# Fitting a nanobody to a nitrite reductase subunit

The target is the small subunit of a bacterial NADH-dependent nitrite reductase. Its binding site is a patch of strands and neighboring loops that presents hydrophobic side chains and exposed backbone.

Target sequence: MSNWTKIVALNDIPKLGSRVVRSAKGEIAIFRTGDDRVFALHNACPHKGGPLSQGIVYGDKVACPLHGWKIGLADGNAEEPDEGHTACVAVKLEDGQVYLEL

Starting nanobody (VHH): QVQLVESGGGLVQAGGSLRLSCAASGSTSSILYMGWYRQAPGKQRELVAAIDNYGITVYGDFVKGRFTISRGNAKNTVYLQMNSLSVEDTAVYYCAASALVDPEINEVYWGQGTQVTVSS

The two are predicted to dock like this:
């Protein structure tokens, strides 16, 4: 049985920004897109581990702060020609509240 | 706690150029990146260009080499050189700065916006 943990309200995540939460599995970055979708990734770029939470958020992507790798927020995959993957965390938005499956 | 003031917008003929400027003030040492987003009526705000403290730049796909972002010596000012403008570039252009409010929150601050209108 999956366990959904209430984390924060949507409005507590900056639009086109992020909020970091700590879990038993490490830091998780929660991103809010310009159209108010939310995505969660482990907070490490697949290239050299830079914190994705500090990257440039645009569309459905984030650009890693160290070397500019473009990571898809929905799937955690680096955009070609780069290769790499950051683990996704399942997220849902219910009644204005953001939940993570931890 | 970061204030942004844009300038340089206006009316320009298709094929022409504009240069936008944005100056940041306040808690500028916490800025992670600055950039430009644009929004046309009824559309979502979309990235035009951004530059971070390491010099990494990102451009929206629609830019296609026509625009160049740069920053001033103190990293509190960014410029957007916009060349080969077309009617589709008409929008309000917003300066944005991403800054750490505390170790766990990356907030985005916005300027008031400057109108760019490209006439055919």
């Amino acid at each position: 049985m999956s366990n959904w943990t209430k984390i924060v309200a949507l409005n507590d995540i900056p639009k086109l920004g992020s909020r970091v939460v700590r879990s038993a599995k490490g830091e998780i970055a929660i991103f809010r897109t310009g159209d108010d979708r939310v995505f969660a990734l482990h907070n490490a770029c697949p290239h050299k581990g830079g914190p994705l939470s500090q990257g440039i958020v645009y569309g459905d992507k984030v650009a890693c702060p160290l070397h500019g790798w473009k990571i898809g927020l929905a799937d955690g995959n680096a955009e070609e020609p780069d290769e790499g993957h950051t683990a996704c965390v399942a997220v849902k938005l219910e009644d204005g509240q953001v939940y993570l499956e931890l | 706690q970061v204030q942004l003031v844009e300038s340089g917008g206006g009316l320009v003929q298709a094929g022409g150029s504009l240069r936008l400027s944005c100056a940041a003030s306040g808690s500028t040492s916490s800025i992670l990146y600055m950039g430009w987003y644009r929004q046309a009526p009824g559309k979502q705000r979309e990235l035009v260009a951004a530059i971070d403290n390491y010099g990494i730049t990102v451009y929206g796909d629609f830019v296609k080499g026509r625009f160049t972002i740069s920053r001033g010596n103190a990293k509190n000012t960014v410029y957007l050189q916009m060349n080969s403008l077309s009617v589709e570039d008409t929008a309000v252009y917003y300066c944005a700065a991403s800054a750490l409010v505390d170790p766990e929150i990356n907030e985005v601050y916005w300027g008031q916006g400057t109108q760019v209108t490209v006439s055919s």

Every structure and binding effect described here is predicted by computation, and none is measured in a laboratory. Residues are numbered sequentially along each chain, without an antibody numbering scheme. Each variant is built on and compared with the incumbent, the best design so far.

## The binding loops and their partners

What does Y54→M do in the binder's CDR2?

Prediction: The calculation is indifferent, and the starting design stays. Tyrosine only grazes target P65 and L66, and methionine grazes P65, so there seems little contact to lose.

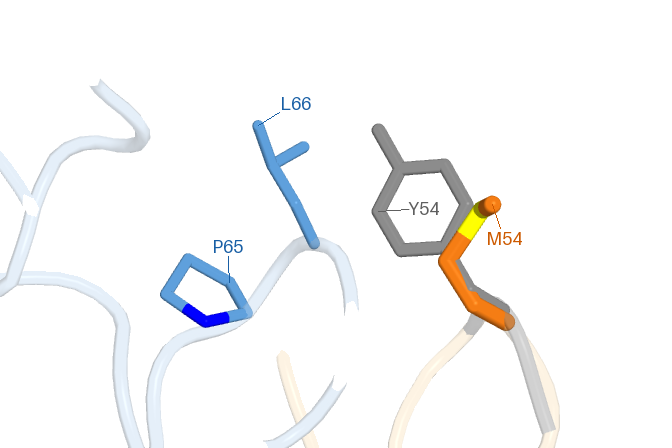
Y54→M near target P65 and L66, with the old side chain gray, the new one orange and target residues blue. In every panel, a dashed line is a polar contact in that particular model; the discussion ignores those that don't recur across predictions.

How does I56→V/V108→P fare, with substitutions in CDR2 and CDR3?

Prediction: The pair is favored and becomes the incumbent. Binder V56 keeps the contact with target H67 and adds G68, while proline rests on target L16 as valine does. A closer CDR2 fit or a stiffer CDR3 could be responsible, but neither substitution is isolated.

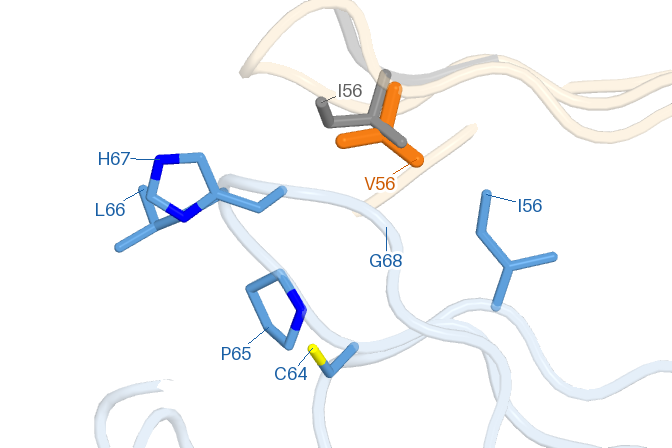
I56→V beside the target stretch from C64 to G68.

What follows from Y33→K/I105→R in CDR1 and CDR3?

Prediction: The calculation strongly disfavors it. In the incumbent, Y33 lies against target G55 and I56 and hydrogen-bonds to the V57 backbone, while binder I105 meets target P14 and R19. The variant cannot be placed reliably. Positive charges may suit these packing sites poorly, particularly beside target R19.

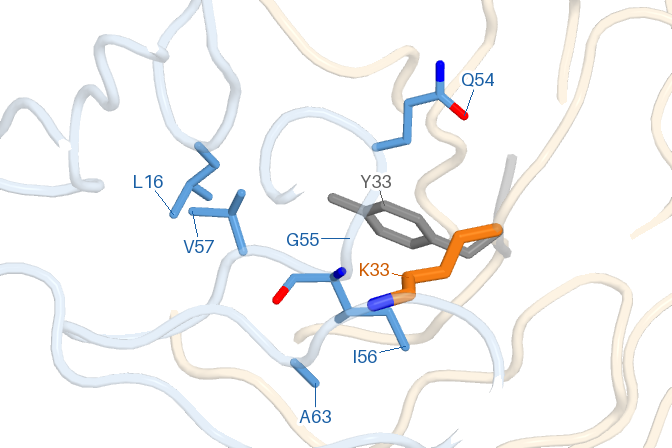
Y33→K overlaid on the incumbent's pose, near target G55, I56 and V57.

## CDR3 and CDR1 around target S18 and Q54

What is the effect of N106→E in CDR3?

Prediction: It is strongly disfavored. Binder N106 pairs backbone to backbone with target S18 and also hydrogen-bonds to the S53 backbone. Glutamate yields no dependable pose, so the cause is uncertain, though a negative charge near backbone carbonyls could be costly.

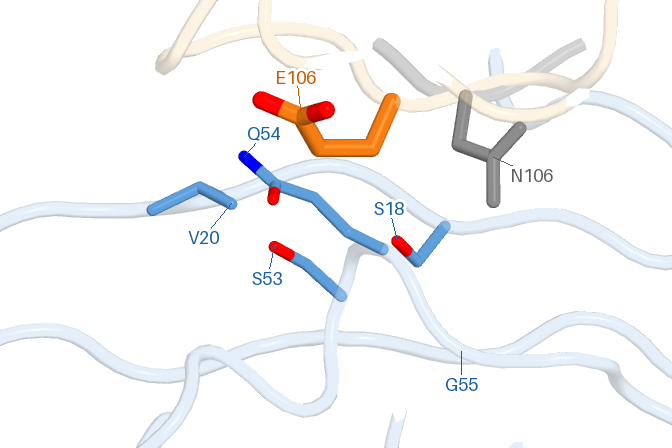
N106→E with target S18, S53 and Q54.

And N106→Y at the same position?

Prediction: Tyrosine is disfavored. It preserves the pairing with target S18, packs against S53 and Q54, and trades the S53 hydrogen bond for one to Q54. The added contacts bring no advantage, perhaps because the ring is too bulky here.

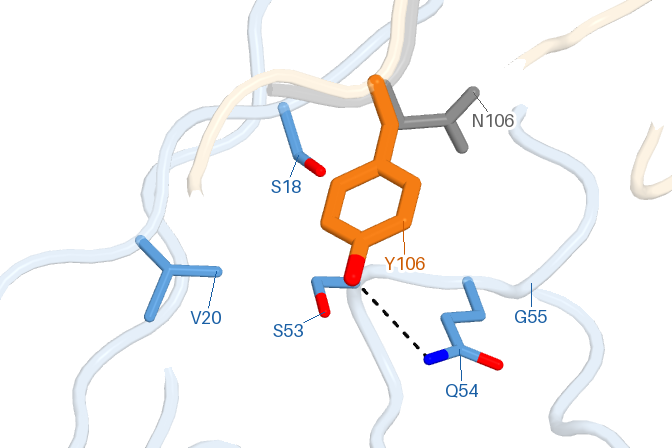
N106→Y with target S18, S53 and Q54.

What happens when E107→K reverses a CDR3 charge?

Prediction: The calculation favors lysine, which is carried forward. Both side chains touch target P14, so the contacts do not explain the gain. Longer-range electrostatics may contribute.

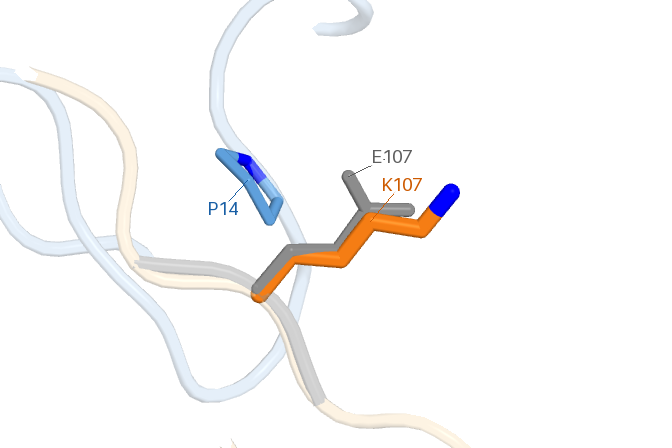
E107→K beside target P14.

How does CDR1 respond to L32→N?

Prediction: This variant is disfavored. Leucine sits against target Q54, which asparagine hardly reaches. The polar side chain probably gives up useful packing.

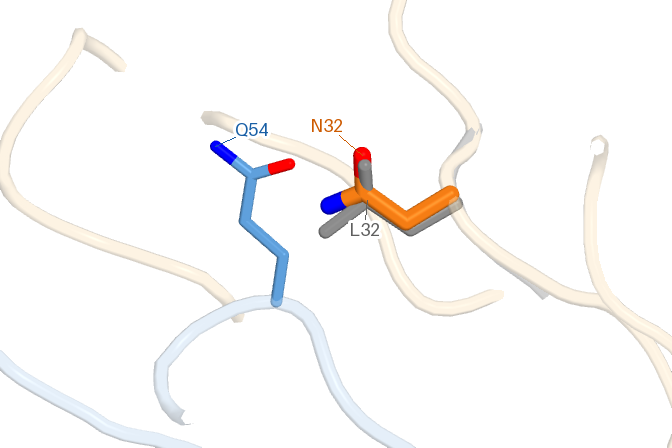
L32→N beside target Q54.

Where does N106→E/P108→A stand?

Prediction: It is heavily disfavored. No trustworthy pose emerges to show what becomes of binder N106's bonds to target S18 and S53, or proline's packing against target K15 and L16. Glutamate alone is already very costly, so alanine's share is unknown.

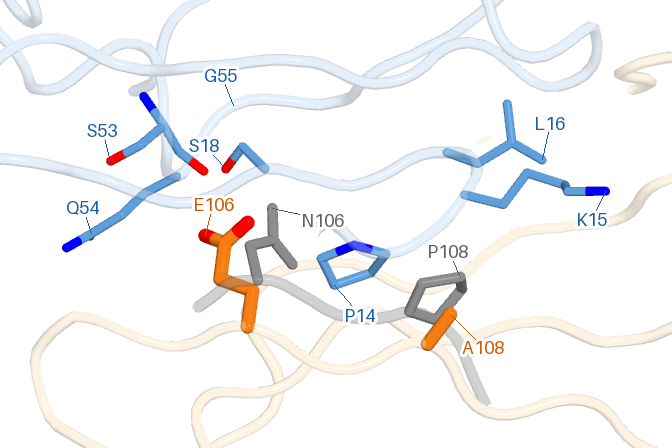
N106→E/P108→A overlaid on the incumbent's pose, near target K15, L16, S18 and S53.

## The surfaces around target I56 and V20

What comes of Y33→L/D52→T in CDR1 and CDR2?

Prediction: The result is about even, and the incumbent stays. Leucine keeps the packing against target G55 and I56 but loses the V57 hydrogen bond. Binder position 52 shifts from target I56 to P65, touching it and bonding to its backbone. Nearby contacts both form and break, so gains and losses may cancel.

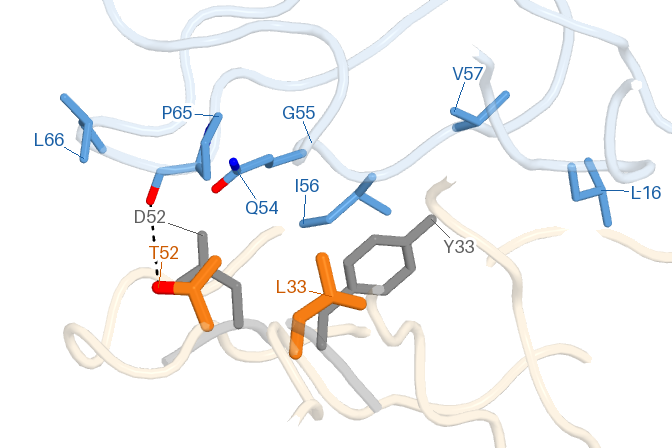
Y33→L/D52→T with target G55, I56, V57 and P65.

How does the CDR3 pair E104→D/N106→V compare?

Prediction: Favored by the calculation, it becomes the incumbent. Both backbone pairings, with target V20 and S18, survive. Aspartate makes a salt bridge to target R22, which glutamate makes in the starting design but lacks in the outgoing incumbent. Valine exchanges the bond to target S53 for packing against Q54, and its branched shape may suit an extended backbone. Either substitution could supply the gain.

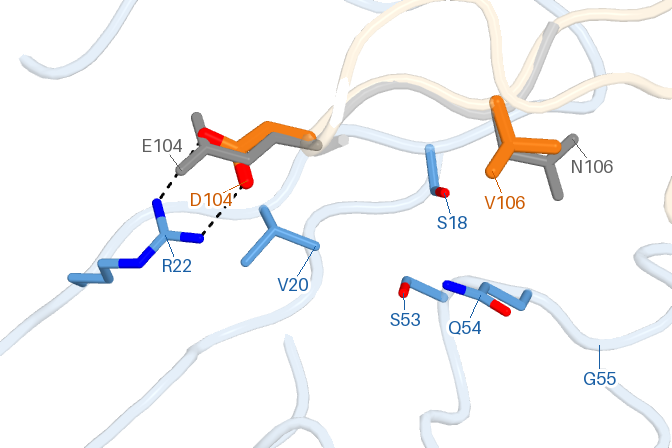
E104→D/N106→V with target S18, V20, R22 and Q54.

What does D52→W do in CDR2?

Prediction: The calculation disfavors it. Aspartate only brushes the target, whereas tryptophan spreads over target G55, I56, A63, C64, P65 and G68. However, binder V56 loses target L66 and G68, and binder Y33 moves its hydrogen bond from target V57 to G55. The ring may gain its contacts by displacing its neighbors.

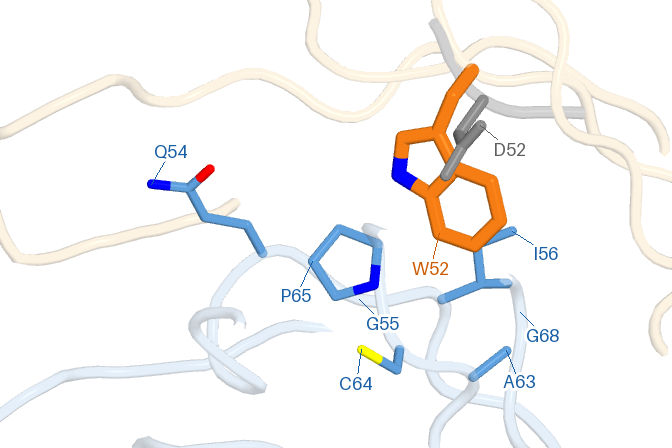
D52→W among target G55, I56, A63, C64, P65 and G68.

What about A50→I/I105→Y, in CDR2 and CDR3?

Prediction: The pair is disfavored. The larger side chains keep the same target partners, I56 for position 50 and P14 and R19 for position 105. Binder Y33 and Y37 both lose their bonds to the target V57 backbone, although Y33 finds G55. Extra bulk at either site may shift the interface.

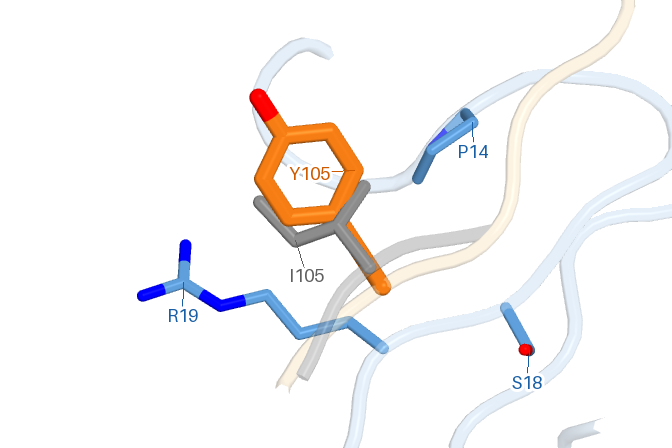
I105→Y with target P14, S18 and R19.

How is V56→I/V106→R judged?

Prediction: It is disfavored by a wide margin. Isoleucine retains target L66 and H67 but loses G68. Arginine keeps target S18 and Q54 while adding G17 and a bond to the S53 backbone. These contacts hardly explain so large a drop, though confining a long, charged side chain might.

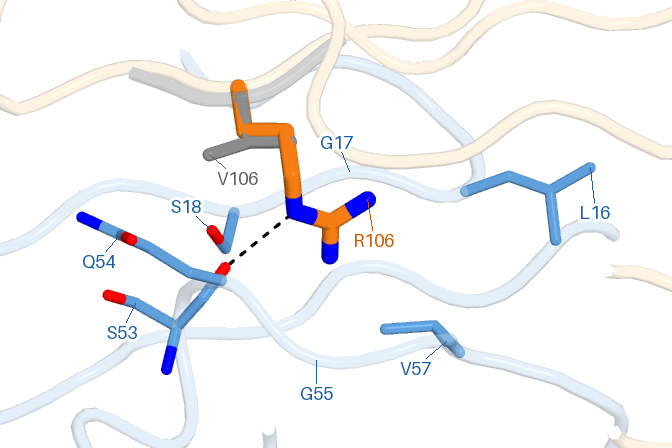
V106→R with target G17, S18, S53 and Q54.

What results from Y33→F/D52→N?

Prediction: It is neither favored nor disfavored, and is not kept. Phenylalanine covers target G55 and I56 without the V57 bond, asparagine bonds to the target P65 backbone, and binder V56 loses target L66. As with leucine, position 33 seems able to do without its hydroxyl, although the accompanying substitution may compensate.

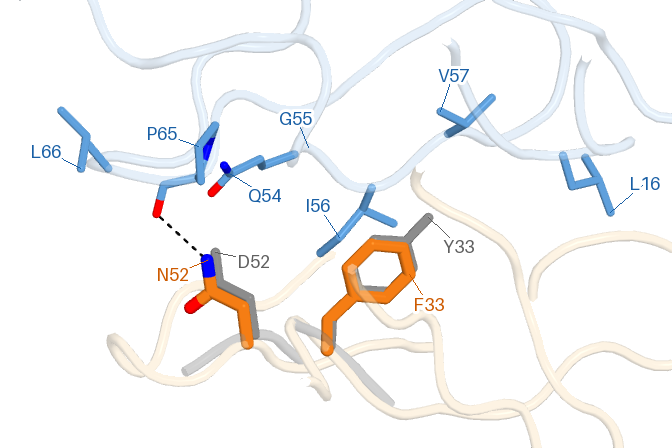
Y33→F/D52→N with target G55, I56, V57 and P65.

How does CDR3 take I105→H/V106→T?

Prediction: The calculation strongly disfavors this variant. Histidine keeps target P14 and R19 and adds a bond to the D12 backbone. Threonine retains the target S18 pairing but swaps Q54 packing for an S53 backbone bond. Polar groups must shed water to enter an interface, and these new bonds may not repay that cost.

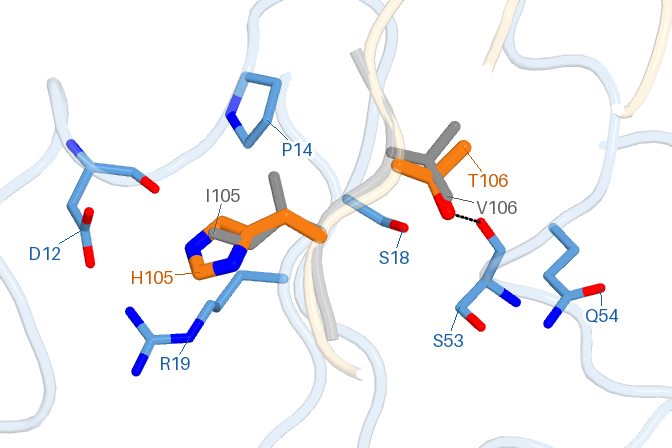
I105→H/V106→T with target D12, P14, R19, S53 and Q54.

## The target's P65 loop and R22 strand

What is the outcome of D52→T/V56→T/T57→I, all in CDR2?

Prediction: The set is favored, and all three substitutions are carried forward. Binder T52 packs against target I56 and P65 and bonds to the P65 backbone. Binder T56 gives up target G68 but keeps L66 and H67 and bonds to the P65 and L66 backbones. Binder position 57 has no lasting target contact before or after.

Elsewhere, binder L47 gains target I56, binder V58 gains target A63, and binder D61 forms a salt bridge with target K70. Binder Y33 loses its bond to target V57, and binder Y37 leaves target L16. The threonines plausibly help by combining packing with hydrogen bonding, but no single substitution can be credited.

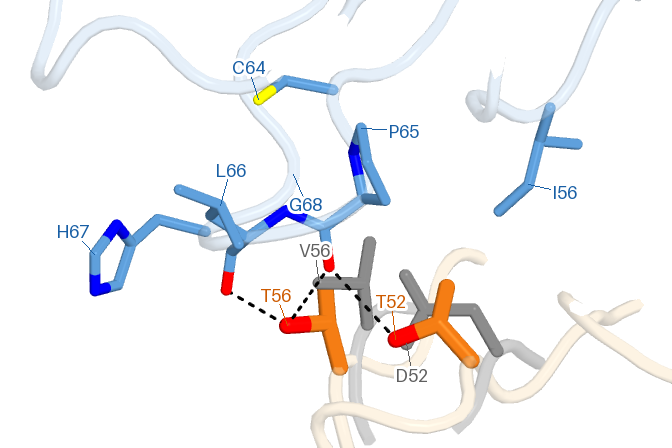
D52→T/V56→T with target I56, P65, L66 and H67.

What does D104→G do in CDR3?

Prediction: The calculation finds little difference, so aspartate stays. Glycine loses the packing against target V20 and the R22 salt bridge, yet keeps the V20 backbone pairing. This suggests that the side chain adds little overall.

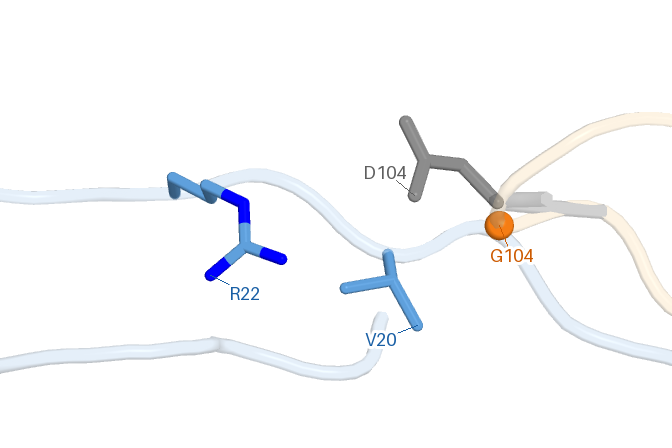
D104→G with target V20 and R22.

How does T52→N/D104→E fare?

Prediction: It is disfavored. Asparagine keeps the bond to target P65 but loses the packing against I56 and P65. Glutamate retains only the target V20 pairing, and binder D61's bridge to target K70 disappears. Since glycine tolerates the same losses at position 104, CDR2 is the likelier cause, though this is not isolated.

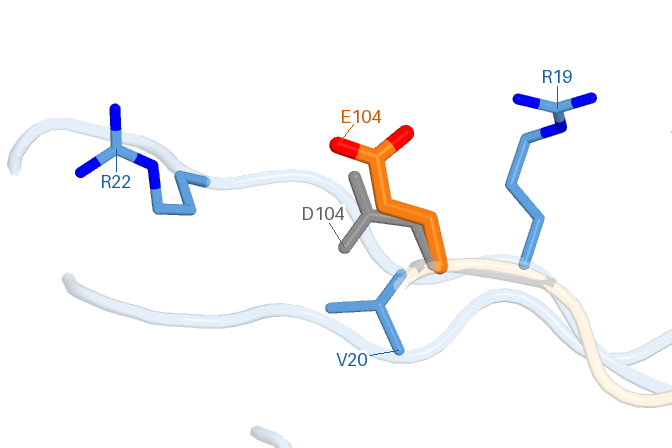
D104→E with target R19, V20 and R22.

What follows from T56→V/D104→Q/I105→W?

Prediction: The calculation disfavors the combination. Valine still touches target L66 and H67 but lacks the hydroxyl for bonding to the loop's backbone. Glutamine keeps only the target V20 pairing, and tryptophan holds target R19 but loses P14. The bridge to target K70 also breaks, so several losses could contribute.

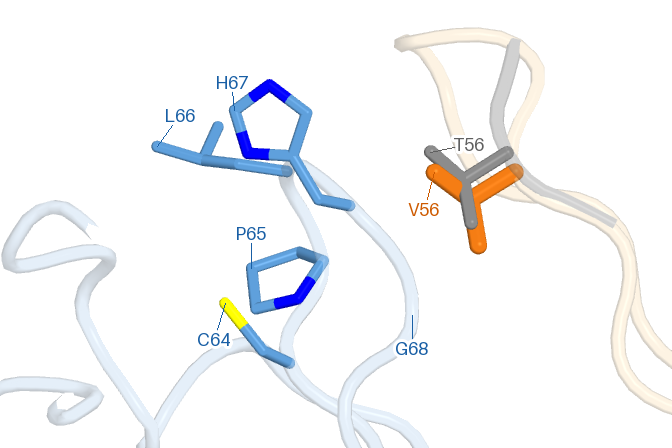
T56→V beside target P65, L66 and H67.

## The whole interface

The best design overall carries D52→T/I56→T/T57→I/E104→D/N106→V/E107→K/V108→P. The calculation strongly favors it over the start and models its interface with confidence.

Final sequence: QVQLVESGGGLVQAGGSLRLSCAASGSTSSILYMGWYRQAPGKQRELVAAITNYGTIVYGDFVKGRFTISRGNAKNTVYLQMNSLSVEDTAVYYCAASALVDPDIVKPYWGQGTQVTVSS

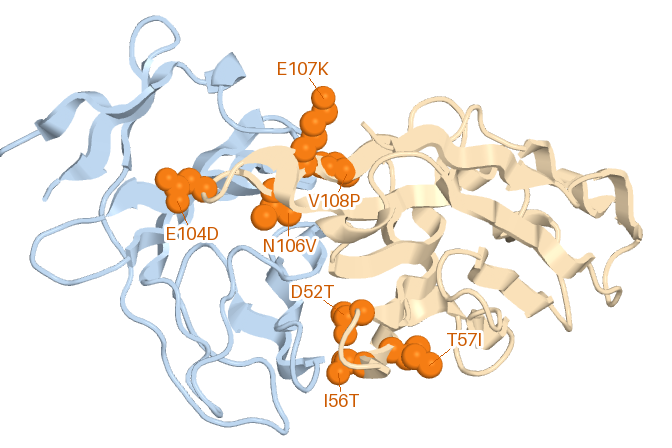
The final complex, with the target pale blue, the binder pale orange and side chains that differ from the start as orange spheres.

In CDR3, the predictions favor backbone pairing from binder positions 104 and 106 to target V20 and S18. Position 104 accepts aspartate or glycine. The preferred combination continues with isoleucine at 105 against target P14 and R19, compact valine at 106, lysine rather than glutamate at 107, and proline at 108 against target L16.

In CDR1, they favor leucine at 32 against target Q54 and a hydrophobic side chain at 33 over target G55 and I56. In CDR2, they favor a small A50 together with threonines at 52 and 56, which both pack against and hydrogen-bond to the target's P65 loop. Binder framework residues Y37, L47, D61 and W110 add contacts, although no variant replaces them.

The predictions argue against glutamate or tyrosine at binder position 106, tryptophan at 52 and asparagine at 32. Arginine or threonine at 106 and every replacement tried for I105 are also disfavored, but only in combinations. Extra contacts alone are a poor guide on this target, where the calculation tends to favor compact side chains that preserve packing and backbone pairing.